# Reading a binder's grip, mutation by mutation

The target is serine/arginine repetitive matrix protein 1 from Mycobacteroides; the chain used here may be only one domain of it. The binder is a 63-residue miniprotein.

Target sequence: MTTLDLFRAAVEARDVSALEPLFIEDARFYSPMKFSAFVGRPVVLKVFGVLLTQVFEDFRYVGELAGTAETAGGNSVESHLMVFRATVGDKQVHGIDLVQLDEAGLIQEFTVMLRPRSALDAAAQKVAAGLVAEGLLPASALAF

Starting binder: GLSLRELKELQKEIHPEDREFVKNLDISDENKKYLLEFIDDFKEPKMAELDIAIAEEERRRGQ

Computed backbone of the complex, before any changes:
Amino acid sequence: MTTLDLFRAAVEARDVSALEPLFIEDARFYSPMKFSAFVGRPVVLKVFGVLLTQVFEDFRYVGELAGTAETAGGNSVESHLMVFRATVGDKQVHGIDLVQLDEAGLIQEFTVMLRPRSALDAAAQKVAAGLVAEGLLPASALAF
Amino acid sequence: GLSLRELKELQKEIHPEDREFVKNLDISDENKKYLLEFIDDFKEPKMAELDIAIAEEERRRGQ
């Protein structure tokens, strides 16, 4: 089983604990909402928990492209584009996860891109609620 | 609609307390940066609406 096979299996099972050994300790997660990353396996796993249980419905991967691409830091590494479909509320999502591996085959960077803008906006609302539930934002952040 | 005073009170509540919460978290400065950017962009359209509403109300009262 490859890292990507194990990752797909964990996501389809919504099993966040199965994701933990697949990431390096200082892994970076780049959301489609902000340029800055979440950094570190513990916070990255919290974010996956929010995404898998509170944001995306009917989530499935529908294709994979493999090759070589630069990380945010400019290093050329083994890279996988995993094409996904999902819904967020009543909005359909087309998305791509860029999964980039280190020399040991573990995930060092994970970048999510999705369309259209209305689905991204809906996802941002649900992410905000999830971050509040995880103690990363105050409840007043949801006011308005 | 809300009064000018009520609009200005809403504006105050949106910014300082939420940012201070994040600044006091026991997490890395890099993760705080993400959350602060999230707060700013998540609330920015609402702040623009409040700025417009406040300006409209100030114009009415100043005329």

Every structure and every binding outcome below is computed; none has been measured.

The target site has three parts: a loop from Lys34 to Val39, a helical stretch from Ala124 to Leu131, and a chain end from Gly135 to Phe144. Most of it is greasy, with polar spots at Lys34, Ser36 and Ser140, plus Arg28 on a nearby strand. In the starting binder, the first helix runs along the chain end, with Leu10 and Ile14 on target Phe144. The second helix faces the loop and the target's helical stretch. Between them, the binder's Leu25 sits in a connecting loop, against target Leu136.

Each design changes the incumbent, meaning the best design so far.

## D18N/Y34V

Q: Would ordering D18N/Y34V give me a better binder than I have now?

A: Yes, a much better binder is predicted, and it becomes the incumbent. On the first helix, Asp18 hydrogen-bonds to target Ser140; Asn18 keeps that bond without the charge. On the second, Tyr34 packs along the target's Lys34–Phe38 loop and hydrogen-bonds to Ser31. Val34 loses that bond but keeps most of the packing. A small greasy side chain may simply suit this loop, though the two mutations can't be separated.

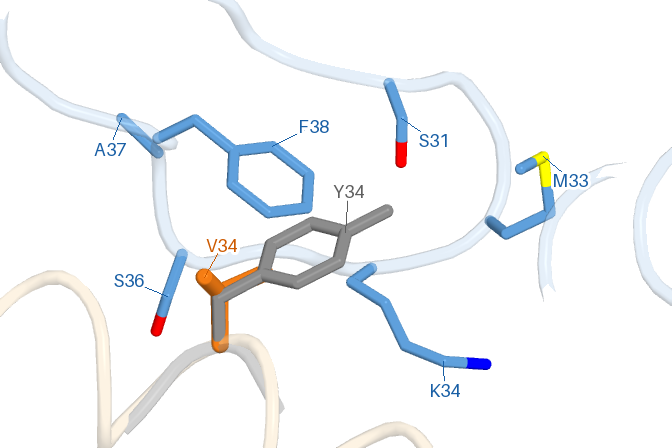
Y34V in close-up, with the old side chain gray, the new one orange and target residues, including Lys34, Ser36 and Phe38, in blue. Throughout, dashed lines are the polar contacts of just the one model drawn; some don't hold up in repeat predictions, and the text doesn't count them.

## L7K/F38M/P45E

Q: Is the L7K/F38M/P45E variant predicted to bind the target more strongly?

A: Yes, it appears to bind far more strongly, and all three mutations carry forward. Yet the contacts don't explain the size of the gain. On the first helix, Lys7 has less hold on target Phe144 than Leu7 had. On the second, Met38 keeps greasy packing on Lys34 and Leu131, picks up Ala128, and gives up Phe38, Val127 and Leu137. Position 45 has no steady contact before or after.

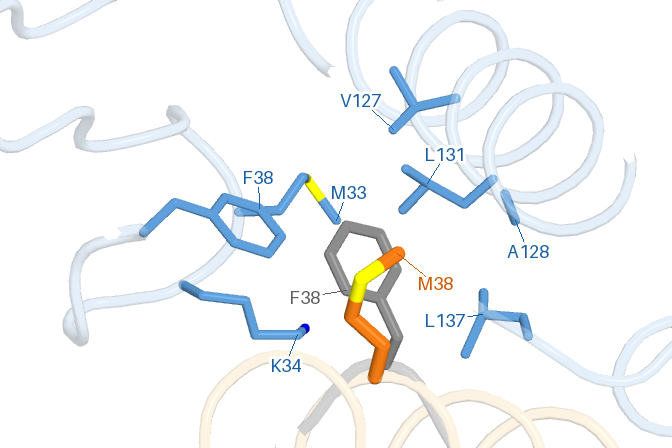
F38M in close-up, with target residues including Lys34, Val127, Ala128 and Leu131.

## K7V/D41Q

Q: If the K7V/D41Q variant were made, would it lose grip on the target?

A: No, its predicted grip stays about the same, so the incumbent stands. Val7 packs more firmly on target Phe144. On the second helix, Asp41 forms a salt bridge with target Lys34, which Gln41 replaces with a hydrogen bond. The greasy gain and the lost charge pairing may offset each other.

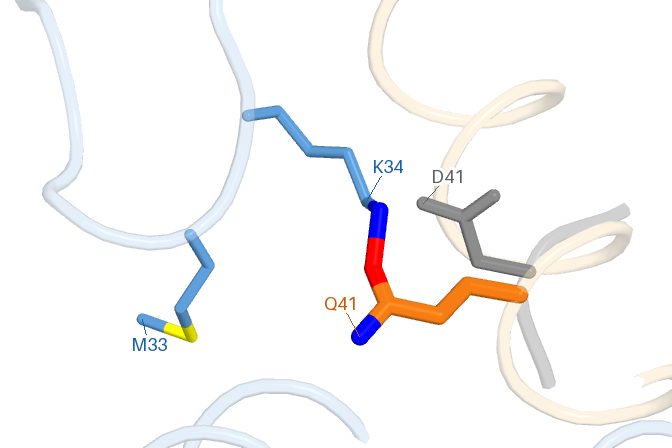
D41Q in close-up, with target residues Met33 and Lys34.

## L10I/Q11V/I14L

Q: Is L10I/Q11V/I14L deleterious to binding of the target?

A: No; it is predicted to be advantageous, and this design becomes the incumbent. All three positions are on the first helix. Ile10 still packs on target Phe144, and Leu14 still packs on Ser140. The clearest change is at position 11, where Gln11's hydrogen bond to the backbone of target Ala143 gives way to Val11 packing on Phe144. More greasy surface against that aromatic ring may help, but the three mutations came together.

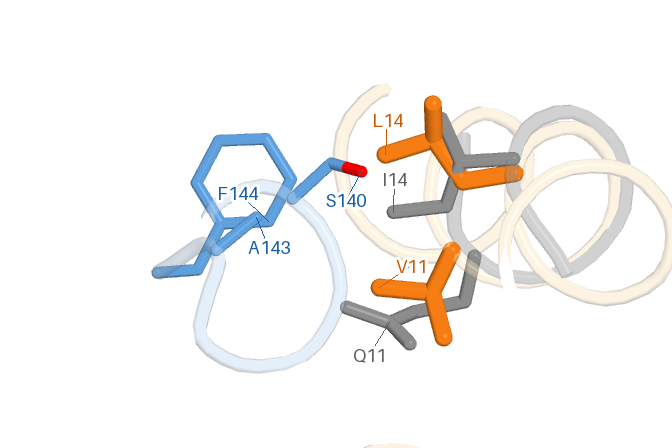
I14L and Q11V in close-up, with target residues Ser140, Ala143 and Phe144.

## K7L/K46T

Q: In what direction, if any, would K7L/K46T move binding to the target?

A: Downward, by prediction, so the incumbent stays. Leu7 still packs on target Phe144. Near the end of the second helix's contact surface, Lys46 packs on Phe144 and hydrogen-bonds to its backbone; the shorter Thr46 keeps only the packing. That lost bond is a plausible reason for the decline, although the binder's Leu2 also lets go of Phe144.

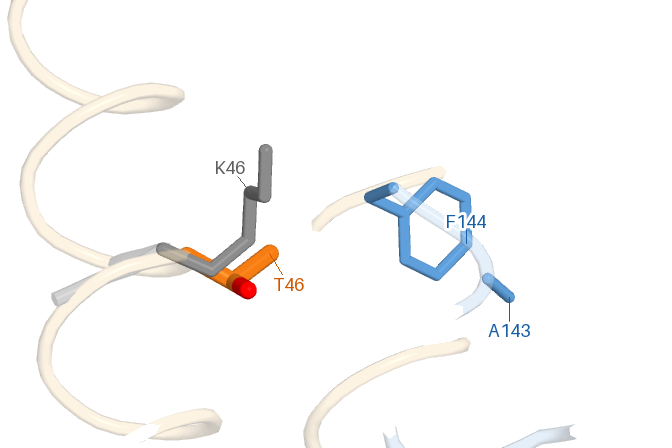
K46T in close-up, with target residues Ala143 and Phe144.

## N31H/D41E

Q: Would ordering N31H/D41E give me a better binder than I have now?

A: No, a much worse binder is predicted, and the incumbent is kept. Both positions are on the second helix. Glu41 preserves the salt bridge with target Lys34. Asn31, however, hydrogen-bonds to the backbone of target Val39 and packs on Phe38; His31 loses both and rests on the target's Lys46 instead. Nearby, the binder's Glu30 drops its salt bridge with Arg28. Losing Asn31's polar anchor is the likelier cause.

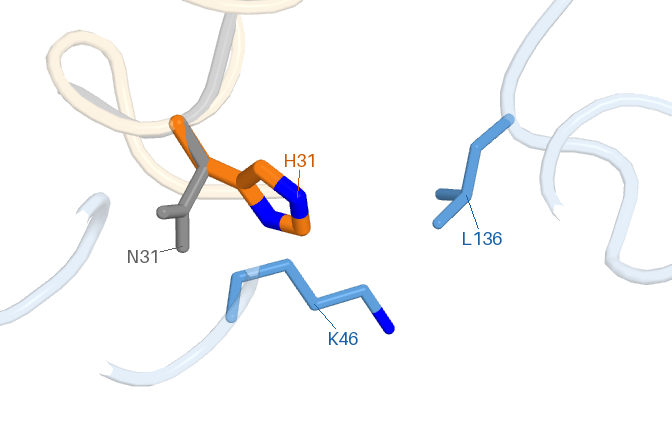
N31H in close-up, with the old binder laid onto the new pose and target residues Lys46 and Leu136.

## N18M/K46F

Q: Is the N18M/K46F variant predicted to bind the target more strongly?

A: No, it appears to bind far more weakly, so the incumbent remains. Met18 packs on the same target residues as Asn18, plus Phe144, but loses the hydrogen bond to Ser140. Phe46 packs on Phe144 but loses Lys46's bond to its backbone. Greasy contact apparently doesn't repay two lost polar ones. The binder's Leu2, Lys7 and Ile10 also come away from Phe144.

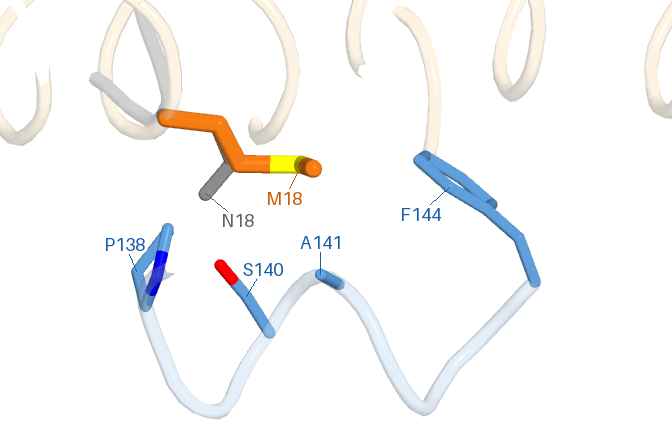
N18M in close-up, with target residues Pro138, Ser140, Ala141 and Phe144.

## I10V/F21E/V34L

Q: If the I10V/F21E/V34L variant were made, would it lose grip on the target?

A: Yes, its grip is predicted to loosen greatly, and the incumbent stands. Val10 and Leu34 keep the direct contacts of the residues they replace. Phe21, on the first helix, packs on target Gly135, Leu137 and Pro138; Glu21 keeps only Pro138. Putting a charge on this greasy patch is the likeliest fault.

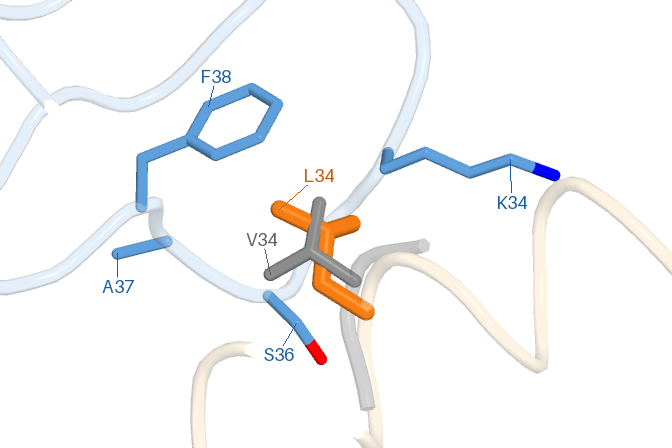
V34L in close-up, with target residues Lys34, Ser36, Ala37 and Phe38.

## E30D/E37D/E45W

Q: Is E30D/E37D/E45W deleterious to binding of the target?

A: No, it is predicted to be roughly neutral, and the incumbent stays. All three are on the second helix. Asp30 loses the salt bridge with target Arg28, and Asp37 keeps its packing on Lys34 but loses the hydrogen bond to Ser36. Trp45 gains packing on Gln125. The broad new aromatic contact may make up for what the shorter acids give away, but the design can't show that.

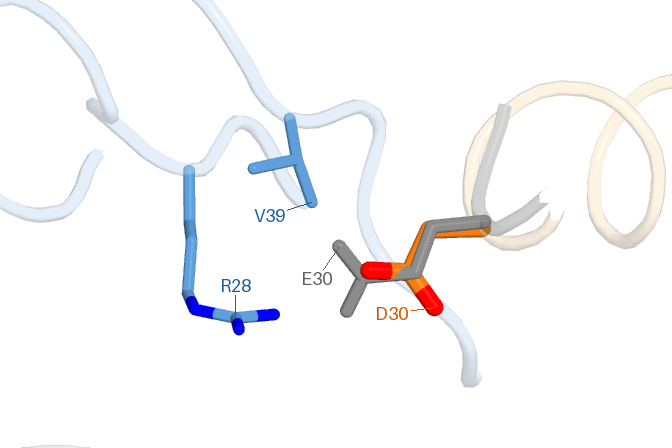
E30D in close-up, with target residues Arg28 and Val39.

## E37Q/E45K

Q: In what direction, if any, would E37Q/E45K move binding to the target?

A: No clear direction; predicted binding stays put, and so does the incumbent. Gln37 retains both the packing on target Lys34 and the hydrogen bond to Ser36, so the negative charge seems unnecessary there. Lys45 makes a new salt bridge with target Asp121, but no overall gain follows.

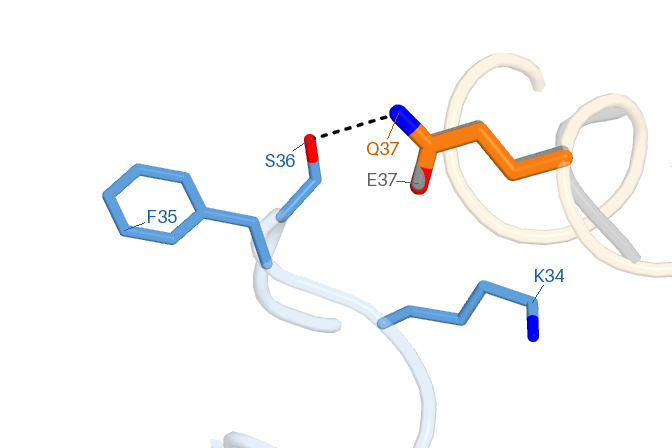
E37Q in close-up, with target residues Lys34, Phe35 and Ser36.

## I10F/N18F/N31V

Q: Would ordering I10F/N18F/N31V give me a better binder than I have now?

A: No, a much worse binder is predicted, and the incumbent is retained. The model can't settle on how this variant docks, so its new contacts can't be read. What is at stake is clearer: Asn18's hydrogen bond to target Ser140 and Asn31's to the backbone of Val39. Neither Phe nor Val has a side chain able to replace them, which may contribute to the failure.

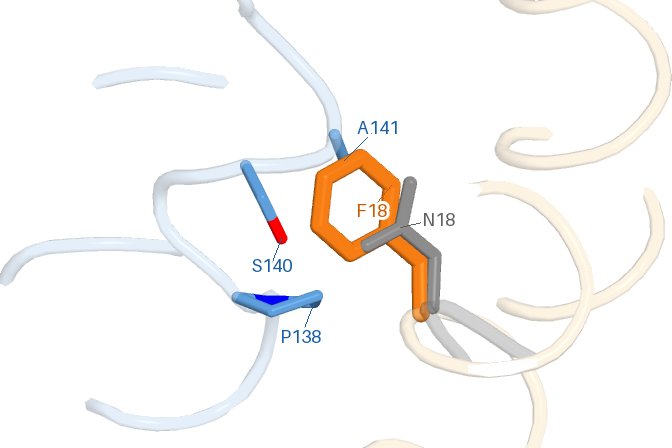
N18F in close-up, with the variant laid onto the earlier design's pose and target residues Pro138, Ser140 and Ala141.

## I10A/F21Y/F42M

Q: Is the I10A/F21Y/F42M variant predicted to bind the target more strongly?

A: No, it appears comparable, and the incumbent stays. Ala10 still touches target Phe144. Tyr21 keeps Phe21's packing and adds a hydrogen bond to the backbone of Gly135. On the second helix, Met42 holds Phe42's contacts with Ala128 and Leu142 and adds Ala141. The greasy character of all three positions survives, which fits the flat result.

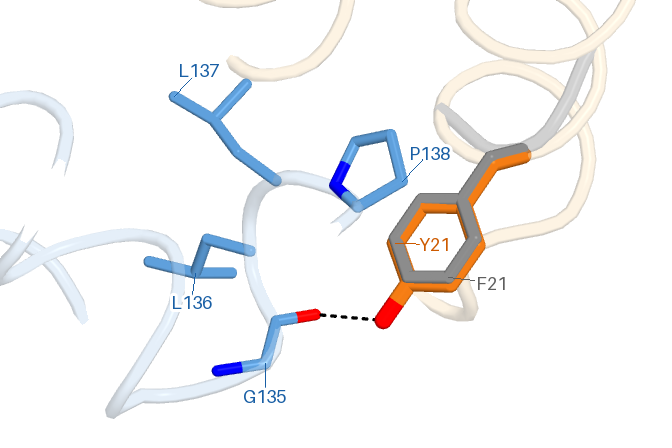
F21Y in close-up, with target residues Gly135, Leu136, Leu137 and Pro138.

## K7E/I39P/E45K

Q: If the K7E/I39P/E45K variant were made, would it lose grip on the target?

A: Yes, its predicted grip loosens greatly, and the incumbent stands. No dependable docked arrangement emerges. Ile39 sits mid-helix and packs on target Leu137. Proline tends to break helices, so I39P is the prime suspect, though K7E may add to the damage. E45K was tolerated in an earlier pairing.

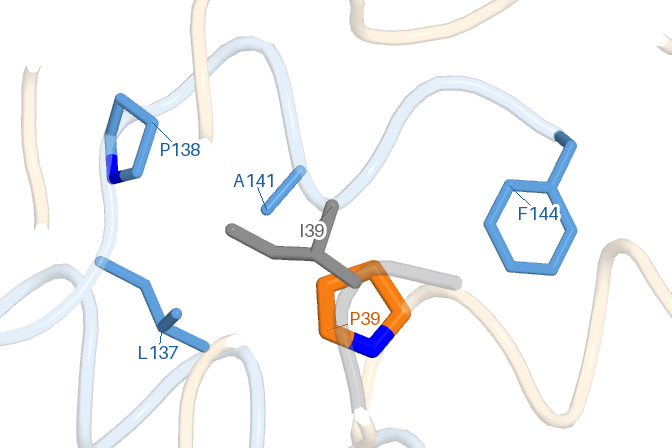
I39P in close-up, with target residues Leu137, Pro138, Ala141 and Phe144.

## D41E/F42I

Q: Is D41E/F42I deleterious to binding of the target?

A: No, it is predicted to be about neutral, leaving the incumbent in place. Glu41 keeps the salt bridge with target Lys34, as expected from an acid of the same charge. Ile42 still packs on Leu142 but lets go of Ala128, while the binder's Ile39 gains contact with Pro138.

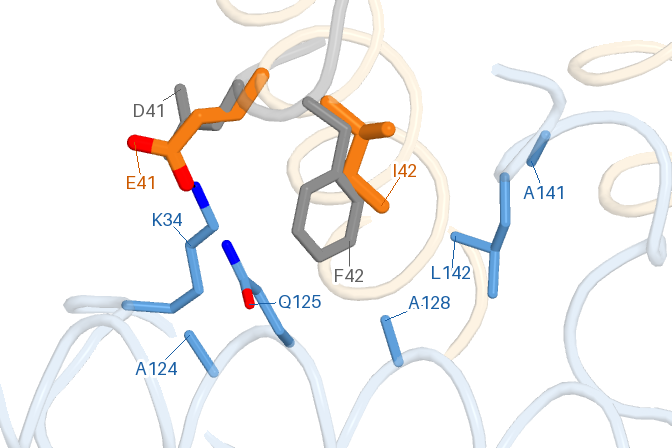
F42I and D41E in close-up, with target residues including Lys34, Ala128 and Leu142.

## E30S/E37D/I39K

Q: In what direction, if any, would E30S/E37D/I39K move binding to the target?

A: Sharply downward, by prediction, so the incumbent stays. Again the model finds no pose it can trust. Ser30 can't form Glu30's salt bridge with target Arg28, but Asp30 had already lost that bridge without a clear penalty. The stronger suspect is Lys39, which puts a charge where Ile39 packs on Leu137.

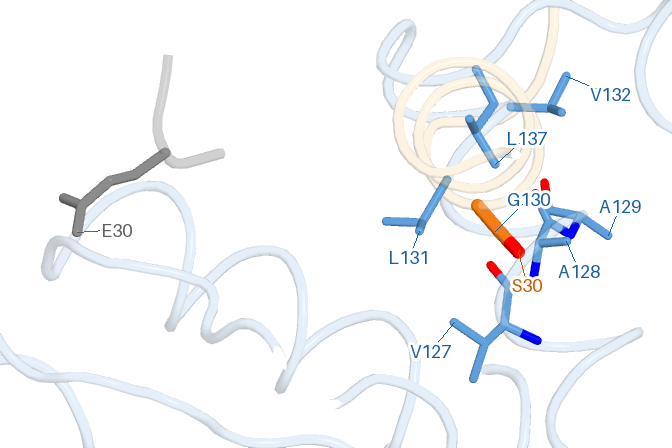
E30S in close-up, with the variant laid onto the earlier design's pose and target residues including Val127, Leu131 and Leu137.

## L25D/E37D

Q: Would ordering L25D/E37D give me a better binder than I have now?

A: No, a much worse binder is predicted, and the incumbent is kept. The docked arrangement is lost here too. Leu25, in the loop between the helices, packs on target Leu136, and an acid is poorly suited to that greasy neighbor. Since E37D appeared earlier in a design that held its own, L25D is the likelier culprit.

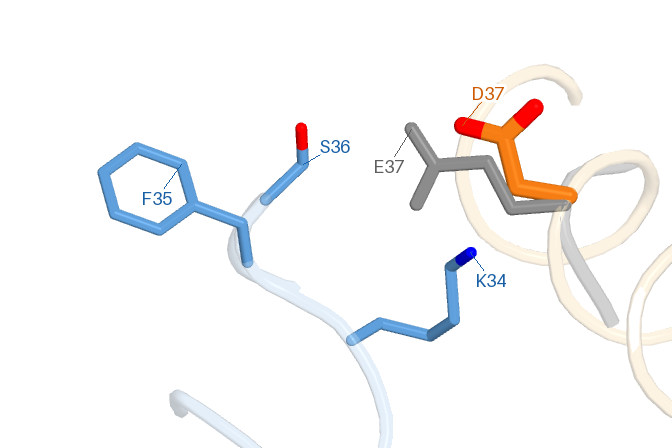
E37D in close-up, with target residues Lys34, Phe35 and Ser36.

## V34L/I39L

Q: Is the V34L/I39L variant predicted to bind the target more strongly?

A: No, it appears comparable, and the incumbent stays. Leu34 packs on the same four loop residues as Val34, and Leu39 still packs on target Leu137. The binder's Glu37 does lose its contacts with Lys34 and Ser36, without a clear penalty. Swapping one greasy side chain for another seems acceptable at both positions.

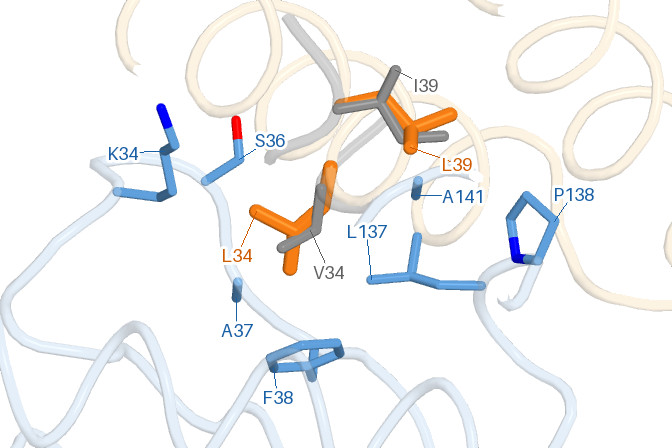
V34L and I39L in close-up, with target residues including Lys34, Phe38 and Leu137.

## K7Y/N18T/D41W

Q: If the K7Y/N18T/D41W variant were made, would it lose grip on the target?

A: Yes, its grip is predicted to loosen, and the incumbent stands. Thr18 keeps the hydrogen bond to target Ser140. Tyr7 trades packing on Phe144 for a hydrogen bond to the backbone of Ala143. Trp41 abandons Lys34 for Met33, and losing that polar partner may hurt. The binder's Leu2 and Ile10 also leave Phe144, so the blame remains shared.

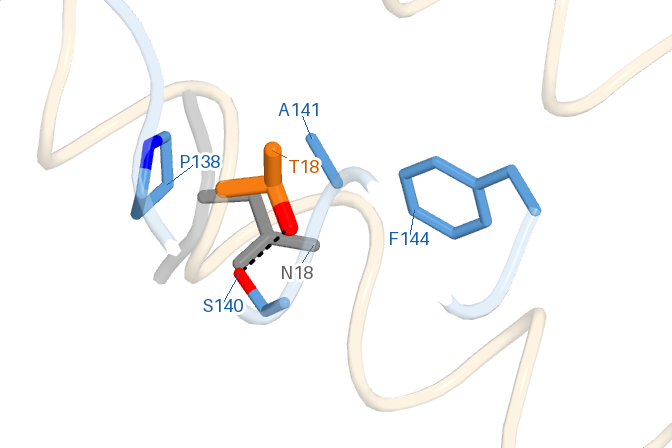
N18T in close-up, with target residues Pro138, Ser140, Ala141 and Phe144.

## I39V/F42M/E49R

Q: Is I39V/F42M/E49R deleterious to binding of the target?

A: No, it is predicted to be neutral, and the incumbent stays. Val39 has only a faint touch on target Leu137, while Met42 keeps Phe42's packing and adds Ala141. Arg49 gains a hydrogen bond to the backbone of Phe144, as Lys46 shifts its own bonds to the backbones of Ala141 and Ala143. These polar contacts are rearranged more than improved, which may be why little changes.

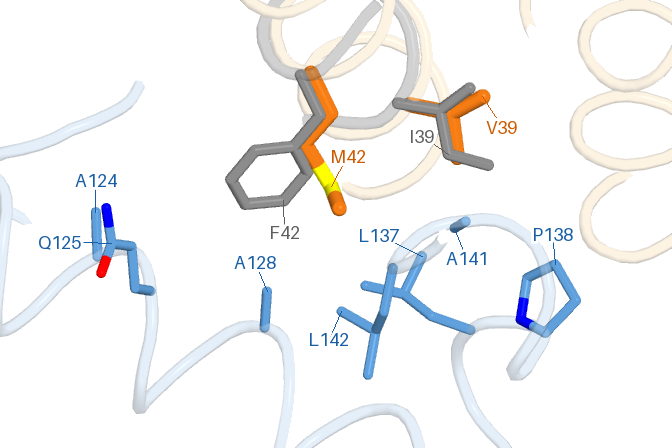
F42M and I39V in close-up, with target residues including Ala128, Leu137, Ala141 and Leu142.

## The overall best

The best design overall is the one that brought in L10I/Q11V/I14L on top of D18N/Y34V and L7K/F38M/P45E. It is predicted to bind far better than the starting binder.

Final binder: GLSLREKKEIVKELHPENREFVKNLDISDENKKVLLEMIDDFKEEKMAELDIAIAEEERRRGQ

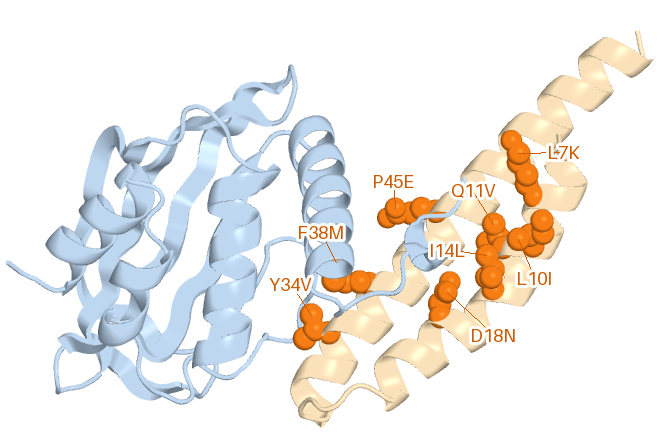
The whole final complex, with the target pale blue, the binder pale orange and the side chains that differ from the start shown as orange spheres.

## What this target wants from a binder

The predictions favor a greasy face with a few well-placed polar anchors.

Against the target's chain end, the first helix does well with aliphatic side chains at positions 10, 11 and 14. Position 10 accepts even Ala in one combination. Position 21 wants an aromatic: Phe and Tyr both hold up, while the design carrying Glu fails badly. Leu25 should probably stay greasy, given the collapse seen with Asp.

On the second helix, position 34 suits Val or Leu against the Lys34–Phe38 loop. Position 39 accepts Ile, Leu or Val; designs with Pro or Lys there lose their pose. Met serves well at 38, and position 42 tolerates Phe, Met or Ile.

The polar anchors matter as well. Asn18 pairs with target Ser140, and both designs that put a purely greasy residue there fare far worse. Thr keeps the bond, but its design is also weaker, for reasons that remain mixed. Asn31 reaches the backbone of Val39, and neither replacement tried there does well. Lys46 reaches the backbone of Phe144, and both designs that replace it decline. At position 41, an acid or Gln keeps hold of target Lys34, whereas Trp does not.

Elsewhere there is more freedom. Glu30 and Glu37 can be shortened to Asp together, at least alongside E45W, and position 45 takes several side chains without a clear gain. The main things to avoid are charges on the greasy patches, proline within the second helix, and trading a polar anchor for more grease. Most of these mutations were tested in groups, so each lesson is a strong hint, not a proof.